Scientist: The starting design is a 70-residue minibinder against a Uma2 family endonuclease from Thermosulfurimonas.

Target: MALSRTEILSPAVSRRRYTYRDLLEGRLPSGLYEIVGGEVVRMAPAGFVHGDWEGEVYYRLKQLLGHKGWLAVGEVGLVISKEPLTLRAADIVFLSRERCPERPRGYLEIPPDLVVEIERPGAGDIHAKLRDYFSFGVSRVLVINPEEKTLALYTSEGRVSFHSTEEEVEVLPGVRLSLKDLP

Starting binder: MKKVNRTLIVDVDPGDTFNDILQKLKDAAKKELGVNLPNISETPIAFKFVEDDPTKKQFTLELTEEDFKN

Structure prediction before any mutation:
């Protein structure tokens, strides 16, 4: 079977495994993706609602947490595992000064205190991401669904709570997030 | 007041939202325990990933006598 020039460039044919060395040496592919067990998983761009809610949640968390550590948004890379390489793209991460005294620069190799995920149609397996975040050592994962107006808060202590956006949620000890007025 | 723990296992489909998981949990509680959980945010819930089975999540509900009275 002979591949055409267009087929040679198709990412769907790639079965190679990417390594942590590939990450360090800048040999990862371009575009929007995660790496799961060395395999590239492509991601579509997010829709407007996802971006709108993501930005608003980031803004409110910045007001609540900005003085306590480092907050970032927009497909923030987390190196869950080096061998095999698993690189997840988180919507919002908060990393306390206790975990990281200085501002981080690259992909995170230490676990955030909080990860927030904004659900969207056609997104990949967020349940697998949840498992990866806790294996990495994340303390809390907040999952928000803009369409359903629901939140789920999972903790590293093995607790979960389910909320509507009408409720104020204690996302970290002493830190309460309100999304009540979002459309 | 006497507290009792009850454990339920819920099947997870890759496309499930977390609210879909909540509904599956409520359905399992009704079917397996005879417990209606209309305000599940008031019930303490522990979770556990089922070892070597990503298609399942385990939940443990901390229930009281009131929860069994409907």
């Amino acid at each position: 079977m002979a591949l055409s020039r267009t087929e040679i460039l198709s990412p769907a044919v790639s079965r190679r495994r990417y390594t942590y060395r590939d990450l360090l040496e800048g040999r990862l592919p371009s575009g929007l993706y995660e790496i799961v067990g060395g395999e590239v998983v492509r991601m579509a761009p997010a829709g407007f609602v996802h971006g709108d809610w993501e930005g608003e949640v980031y803004y409110r968390l910045k007001q609540l947490l900005g003085h306590k550590g480092w907050l970032a948004v927009g497909e923030v890379g987390l190196v869950i595992s080096k061998e095999p390489l698993t690189l997840r793209a988180a919507d919002i991460v908060f990393l306390s000064r206790e975990r990281c005294p200085e501002r981080p620069r690259g992909y995170l190799e230490i676990p955030p205190d909080l990860v927030v995920e904004i659900e969207r149609p056609g997104a990949g397996d967020i349940h697998a991401k949840l498992r990866d975040y806790f294996s990495f050592g994340v303390s809390r994962v907040l999952v928000i669904n803009p369409e359903e107006k629901t939140l789920a808060l999972y903790t590293s202590e093995g607790r979960v709570s389910f909320h509507s956006t009408e409720e104020e949620v204690e996302v970290l000890p002493g830190v309460r997030l309100s999304l009540k007025d979002l459309p | 007041m006497k507290k009792v723990n009850r454990t339920l296992i819920v099947d997870v489909d890759p496309g499930d939202t977390f609210n879909d998981i909540l509904q599956k949990l409520k359905d399992a509680a009704k079917k397996e325990l005879g417990v209606n959980l209309p305000n599940i945010s008031e019930t303490p819930i522990a979770f556990k990933f089922v070892e070597d089975d990503p298609t399942k999540k385990q939940f443990t509900l901390e229930l009281t006598e009131e929860d069994f009275k409907n």

How does it sit?

Colleague: All structures and binding outcomes here are computed, not measured. The binder's second strand pairs with the target's through backbone hydrogen bonds, I45 to V160 and F47 to G158. Binder F18, F47 and F49 cover a largely hydrophobic patch that includes the target's I126, L130, F134 and Y154. Binder V12, D16, I21 and K57 gather around target H127, while T17, N19 and D20 lie near target E148.

Scientist: That is the current lead, then. Does F59W, in the binder's third strand, make it bind less well?

Colleague: Yes, far less well, by prediction. Either ring rests on the target's V160, and binder E62 even gains a salt bridge to target R159. The contacts don't explain the drop, though tryptophan may be too bulky here.

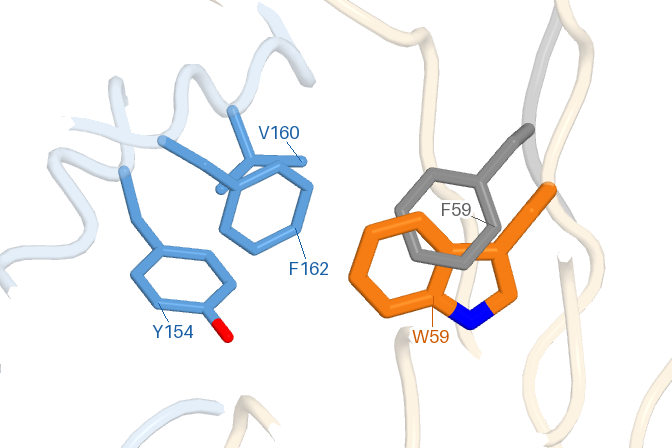
F59W with target Y154, V160 and F162; in close-ups the old side chain is gray, the new one orange and target residues blue. The close-ups each come from a single predicted structure, whose polar contacts are dashed; some don't hold up in repeat predictions, and the text doesn't count them.

Scientist: Is the D20S version, edited in the first helix, a better binder?

Colleague: No, it's predicted to be poorer. Serine removes a negative charge near the target's E148, which sounds helpful, but makes no lasting contact itself. Aspartate may matter to the binder's own helix instead.

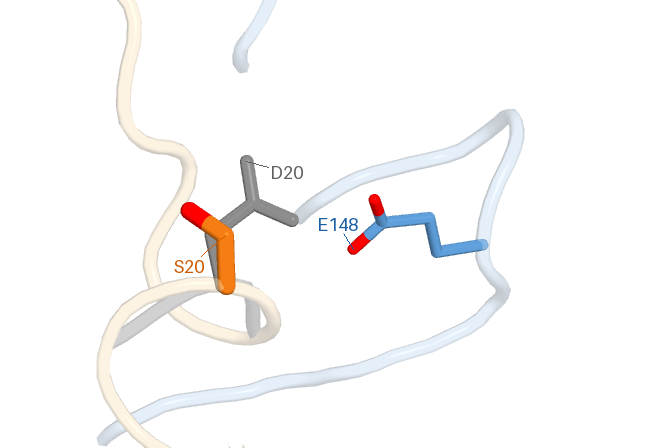
D20S with target E148.

Scientist: Is N19Q, next door, a stronger binder?

Colleague: Yes, stronger in the prediction, so it becomes the current lead. Asparagine lay against the target's E148 and T150; glutamine keeps E148 and trades T150 for F162. Binder F18 gains target V160, although I21, I45 and F59 each give up some packing. The longer reach may help the helix settle against the target's sheet.

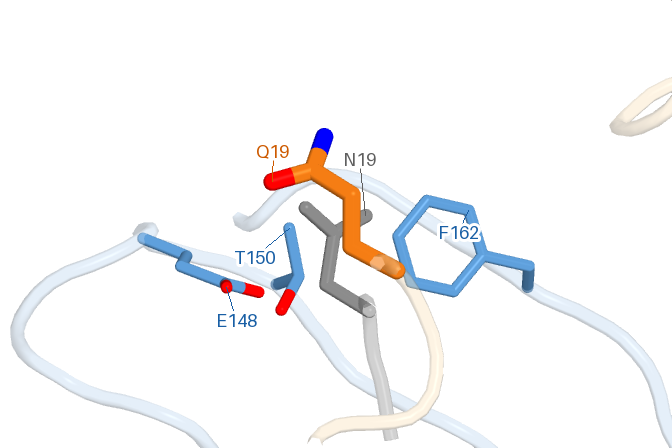
N19Q with target E148, T150 and F162.

Scientist: Does P14E, in the loop before that helix, bind less well than the current lead?

Colleague: Yes, it's predicted to be far worse. Proline leaned on the target's D125, whereas glutamate finds no stable partner. Binder K57 gains a hydrogen bond to target H127, but F18 and Q19 lose their new contacts. A freer loop and an acid near D125 could both hurt.

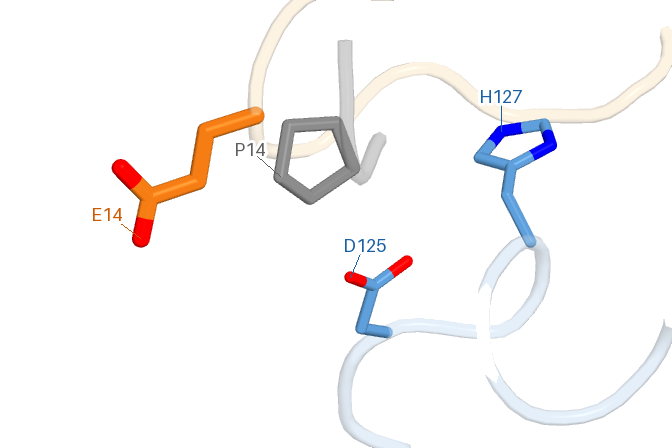
P14E with target D125 and H127.

Scientist: Is the V50S version, in the loop after the second strand, a better binder?

Colleague: No, much poorer by prediction, with no reliable placement on the target. Valine's hydrogen bond to target R131 came from its backbone, which serine shares, so the contacts offer little explanation. Perhaps a hydrophobic side chain supports this loop.

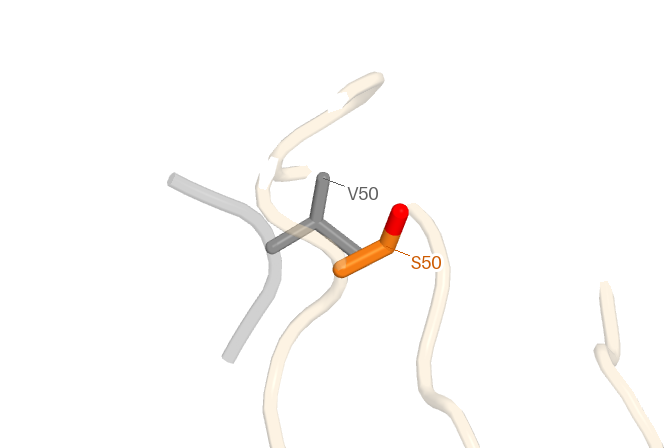
V50S, with no target residue close enough to be drawn.

Scientist: Is F47H, in the second strand, a stronger binder?

Colleague: No, it's predicted to be far weaker, and where it would dock is uncertain. Phenylalanine lay across the target's F134, Y154 and G158 through V160. A smaller, polar ring probably suits that greasy surface poorly.

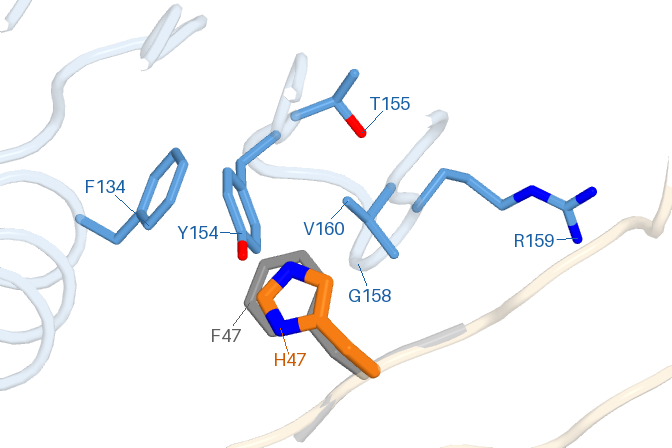
F47H with target F134, Y154 and G158 through V160.

Scientist: Does F47L bind less well?

Colleague: Yes, far less well in the prediction, again without a trustworthy pose. Leucine is hydrophobic, so that property alone seems insufficient. The patch around target F134 and Y154 appears to favor phenylalanine's broad, flat face.

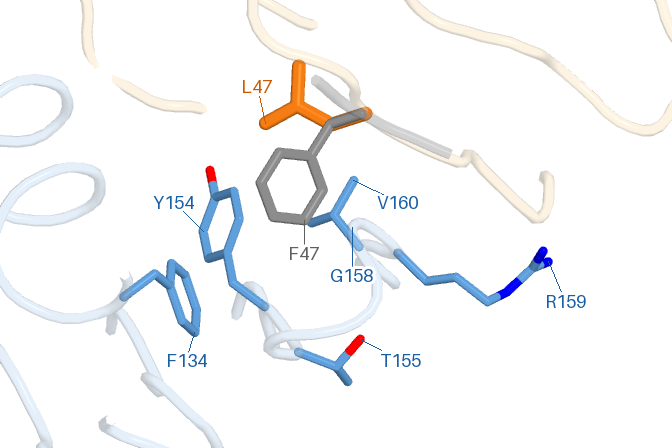
F47L with target F134, Y154 and G158 through V160.

Scientist: Is the P14H version a better binder?

Colleague: No, it's predicted to be much poorer. Histidine only grazes the target's D125. Binder F18 picks up target E119 and V143 but loses V160, and Q19 leaves target F162. Since glutamate also lost, I suspect proline's rigidity matters more than charge.

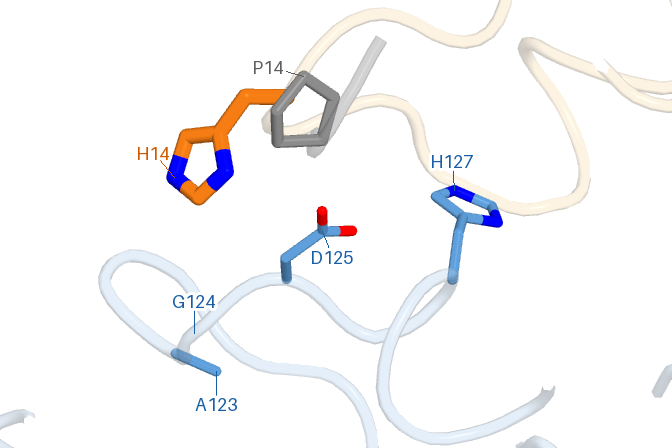
P14H with target D125 and H127.

Scientist: Is V12T, in that same loop, a stronger binder?

Colleague: No, far weaker by prediction. Threonine still rests on the target's H127, and binder S41 gains a backbone hydrogen bond with target F162. But binder F18 loses target Y154 and V160, and T17 its packing on E148. A hydroxyl replacing a methyl may unsettle the loop and the helix after it.

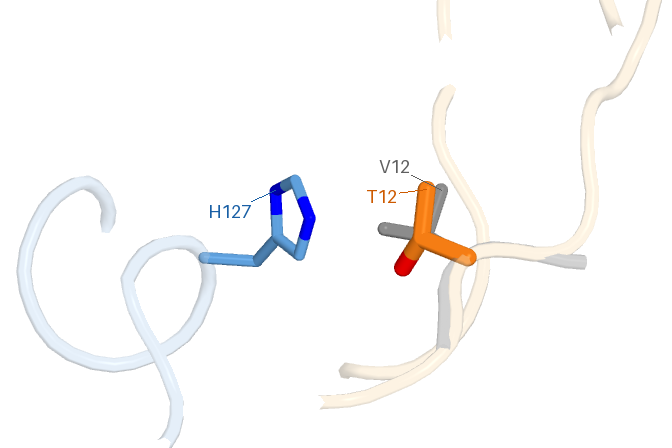
V12T with target H127.

Scientist: With F18V, I45V, F47L and V50N together, does it bind less well?

Colleague: Yes, it's predicted to be far worse, with no dependable pose. These edits shrink side chains that covered the target's Y154, V160 and neighbors, and make position 50 polar. F47L was damaging alone, so the others can't be judged from this step.

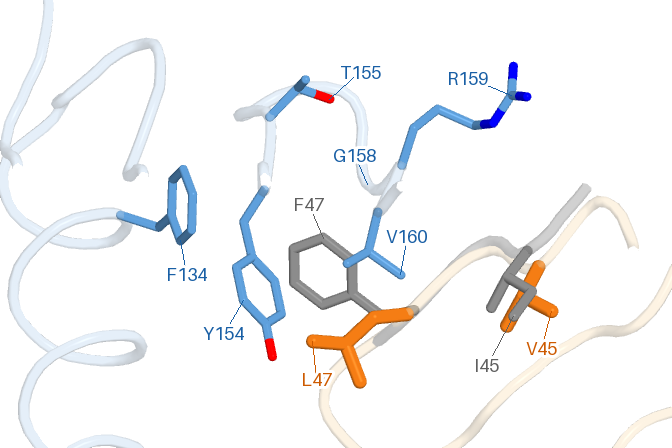
F47L and I45V, laid onto the earlier design's pose, with target F134, Y154 and V160.

Scientist: Is the version with V12Y, D16H, Q19N and I21S a better binder?

Colleague: No, much poorer in the prediction, and the binder shifts. Tyrosine adds a hydrogen bond to the target's H127, but histidine loses the backbone bond D16 made there. Serine, like isoleucine, merely brushes H127. Asparagine gives up target E148 and F162, undoing the earlier edit, though no single change can take the blame.

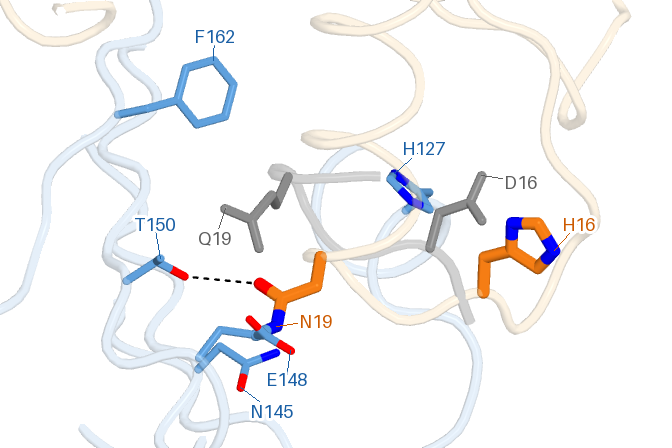
Q19N and D16H with target H127, N145, E148, T150 and F162.

Scientist: Is K57I, in the third strand, a stronger binder?

Colleague: Yes, it's predicted to be stronger and becomes the current lead, keeping N19Q. Lysine only skimmed the target's H127, L130 and Y154; isoleucine packs against H127. The binder repositions, so T17 and F18 meet target E119, with a hydrogen bond from F18's backbone. Binder P14 leaves target D125, and D16 and T17 lose their hydrogen bonds. A branched nonpolar side chain probably suits this spot better than a flexible charged one.

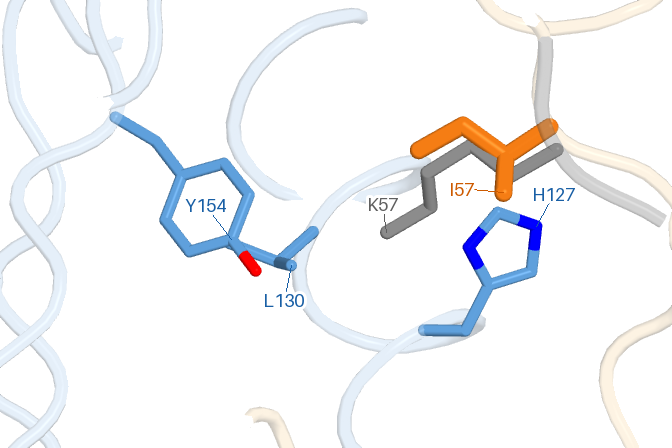
K57I with target H127, L130 and Y154.

Scientist: Does F49P, just past the second strand, bind less well than the current lead?

Colleague: Yes, less well by prediction. Phenylalanine covered H127, L130, R131 and F134 along the target's helix, and proline holds on to none of them. Losing that broad packing is the likely cost.

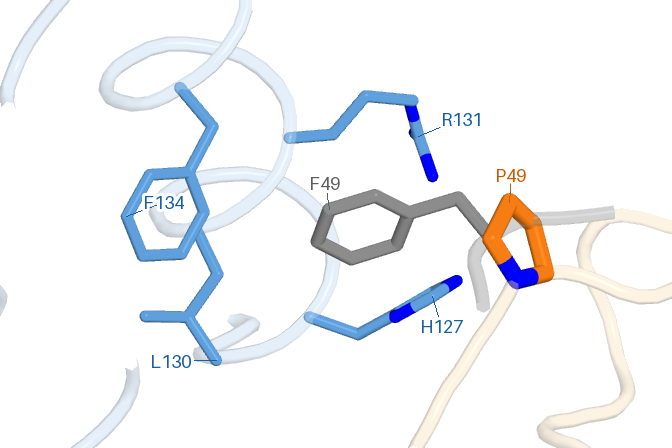
F49P with target H127, L130, R131 and F134.

Scientist: Is the E42D version, in the loop before that strand, a better binder?

Colleague: No, they're predicted to be on par, so the current lead stays. Neither acid has a lasting partner on the target. Binder I40 gains target S164 while Q19 loses its packing on T150, with little apparent net effect.

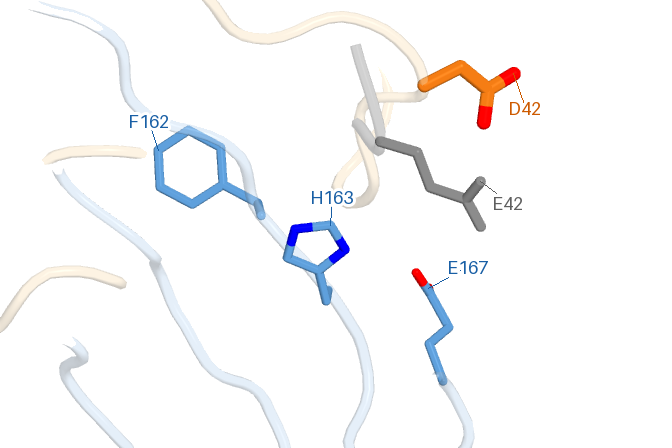
E42D with target F162, H163 and E167.

Scientist: Is F47M a stronger binder?

Colleague: No, it's predicted to be weaker. Methionine keeps the backbone bond to target G158 and packs against Y154 and V160, but no longer against G158 and R159. Binder F49 also loses target F134, and P54 its bond to H127. A flexible chain seems to replace the ring only partly.

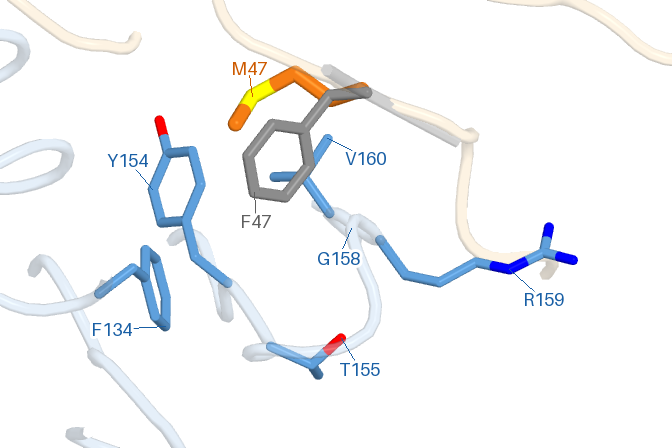
F47M with target F134, Y154 and G158 through V160.

Scientist: Does Q58E, in the third strand, bind less well?

Colleague: No, about as well in the prediction, and it isn't carried forward. Neither side chain engages the target consistently, which probably explains why the added charge matters so little.

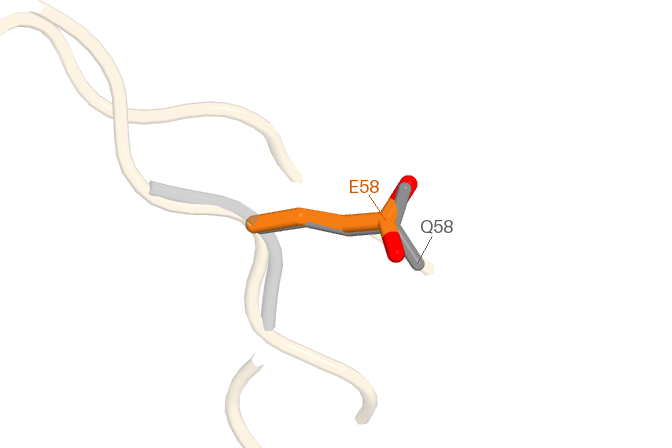
Q58E, with no target residue close enough to be drawn.

Scientist: Is the version with F18L, Q19D, A46T and V50F a better binder?

Colleague: Yes, it's predicted to be better, and it becomes the current lead. Leucine keeps the backbone bond to target E119 and the packing on V143 through N145, T150 and L151, while releasing A152 and F162. Aspartate retains glutamine's hydrogen bond to target T150 and adds one to N145, despite the nearby acids E119 and E148. Threonine settles on target G158, which alanine scarcely reached. F50 preserves the backbone bond to target R131, and binder P54 now packs there too. The added contacts may outweigh the repulsion, but the credit belongs to the group.

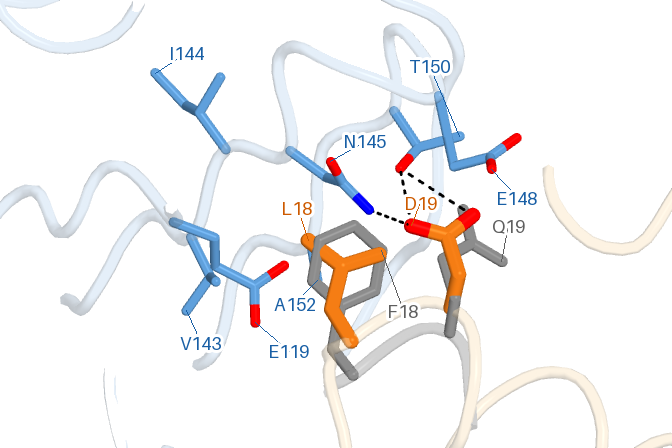
F18L and Q19D with target E119, V143, N145, E148 and T150.

Scientist: With L18T, I45V, F49W and I57M, is it a stronger binder?

Colleague: No, weaker by prediction. Threonine adds a hydrogen bond to target E119 but swaps leucine's broad packing for A152 and Y154. Valine keeps the strand pairing yet loses target F162, and both tryptophan and methionine let go of target H127. Binder F50 also loses its bond to target R131. Thinner packing is a plausible cause, though these edits can't be separated.

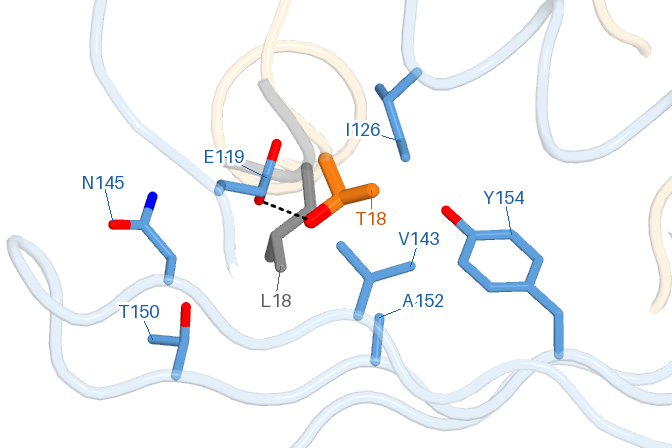
L18T with target E119, V143, N145, A152 and Y154.

Scientist: Which design comes out best overall?

Colleague: The one carrying F18L, N19D, A46T, V50F and K57I relative to the start. It's predicted to bind far better than the starting design, with a confidently modelled interface.

Final binder: MKKVNRTLIVDVDPGDTLDDILQKLKDAAKKELGVNLPNISETPITFKFFEDDPTKIQFTLELTEEDFKN

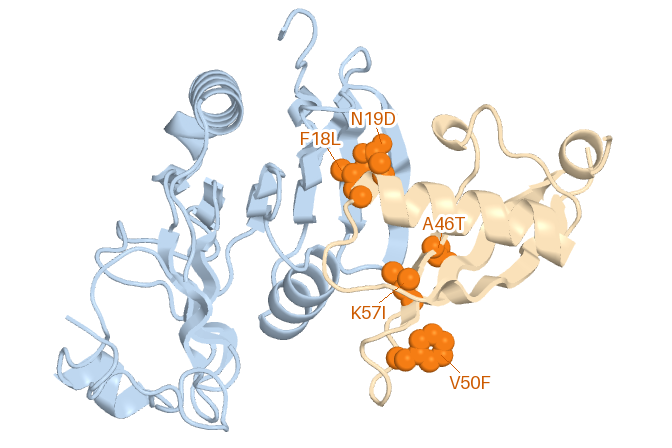
The final complex, with the target pale blue, the binder pale orange and side chains that differ from the start as orange spheres.

Scientist: So what does this target want from a binder?

Colleague: The predictions favor a strand paired with the target's G158 and V160, backed by hydrophobic side chains. On the binder, that means I45 over target V160 and F162, phenylalanine at 47 by target F134 and Y154, and F49 along the target's helix. Isoleucine at 57 suits target H127, and a hydrophobic residue at 50 seems to support the loop that bonds to target R131.

In the binder's first helix, the best design has leucine at 18 against target V143 and its neighbors, and a hydrogen-bonding side chain at 19 facing target N145 and T150, though those edits arrived with others.

The predictions argue against histidine, leucine or methionine at binder position 47, proline at 49, tryptophan at 59, polar replacements for V12, P14 or V50, and serine at 20. Conservative edits at 42 and 58 make little difference. Neither adding a hydrogen bond nor removing a like charge guarantees a gain, so the favored approach is to preserve the hydrophobic packing and fit polar contacts around it.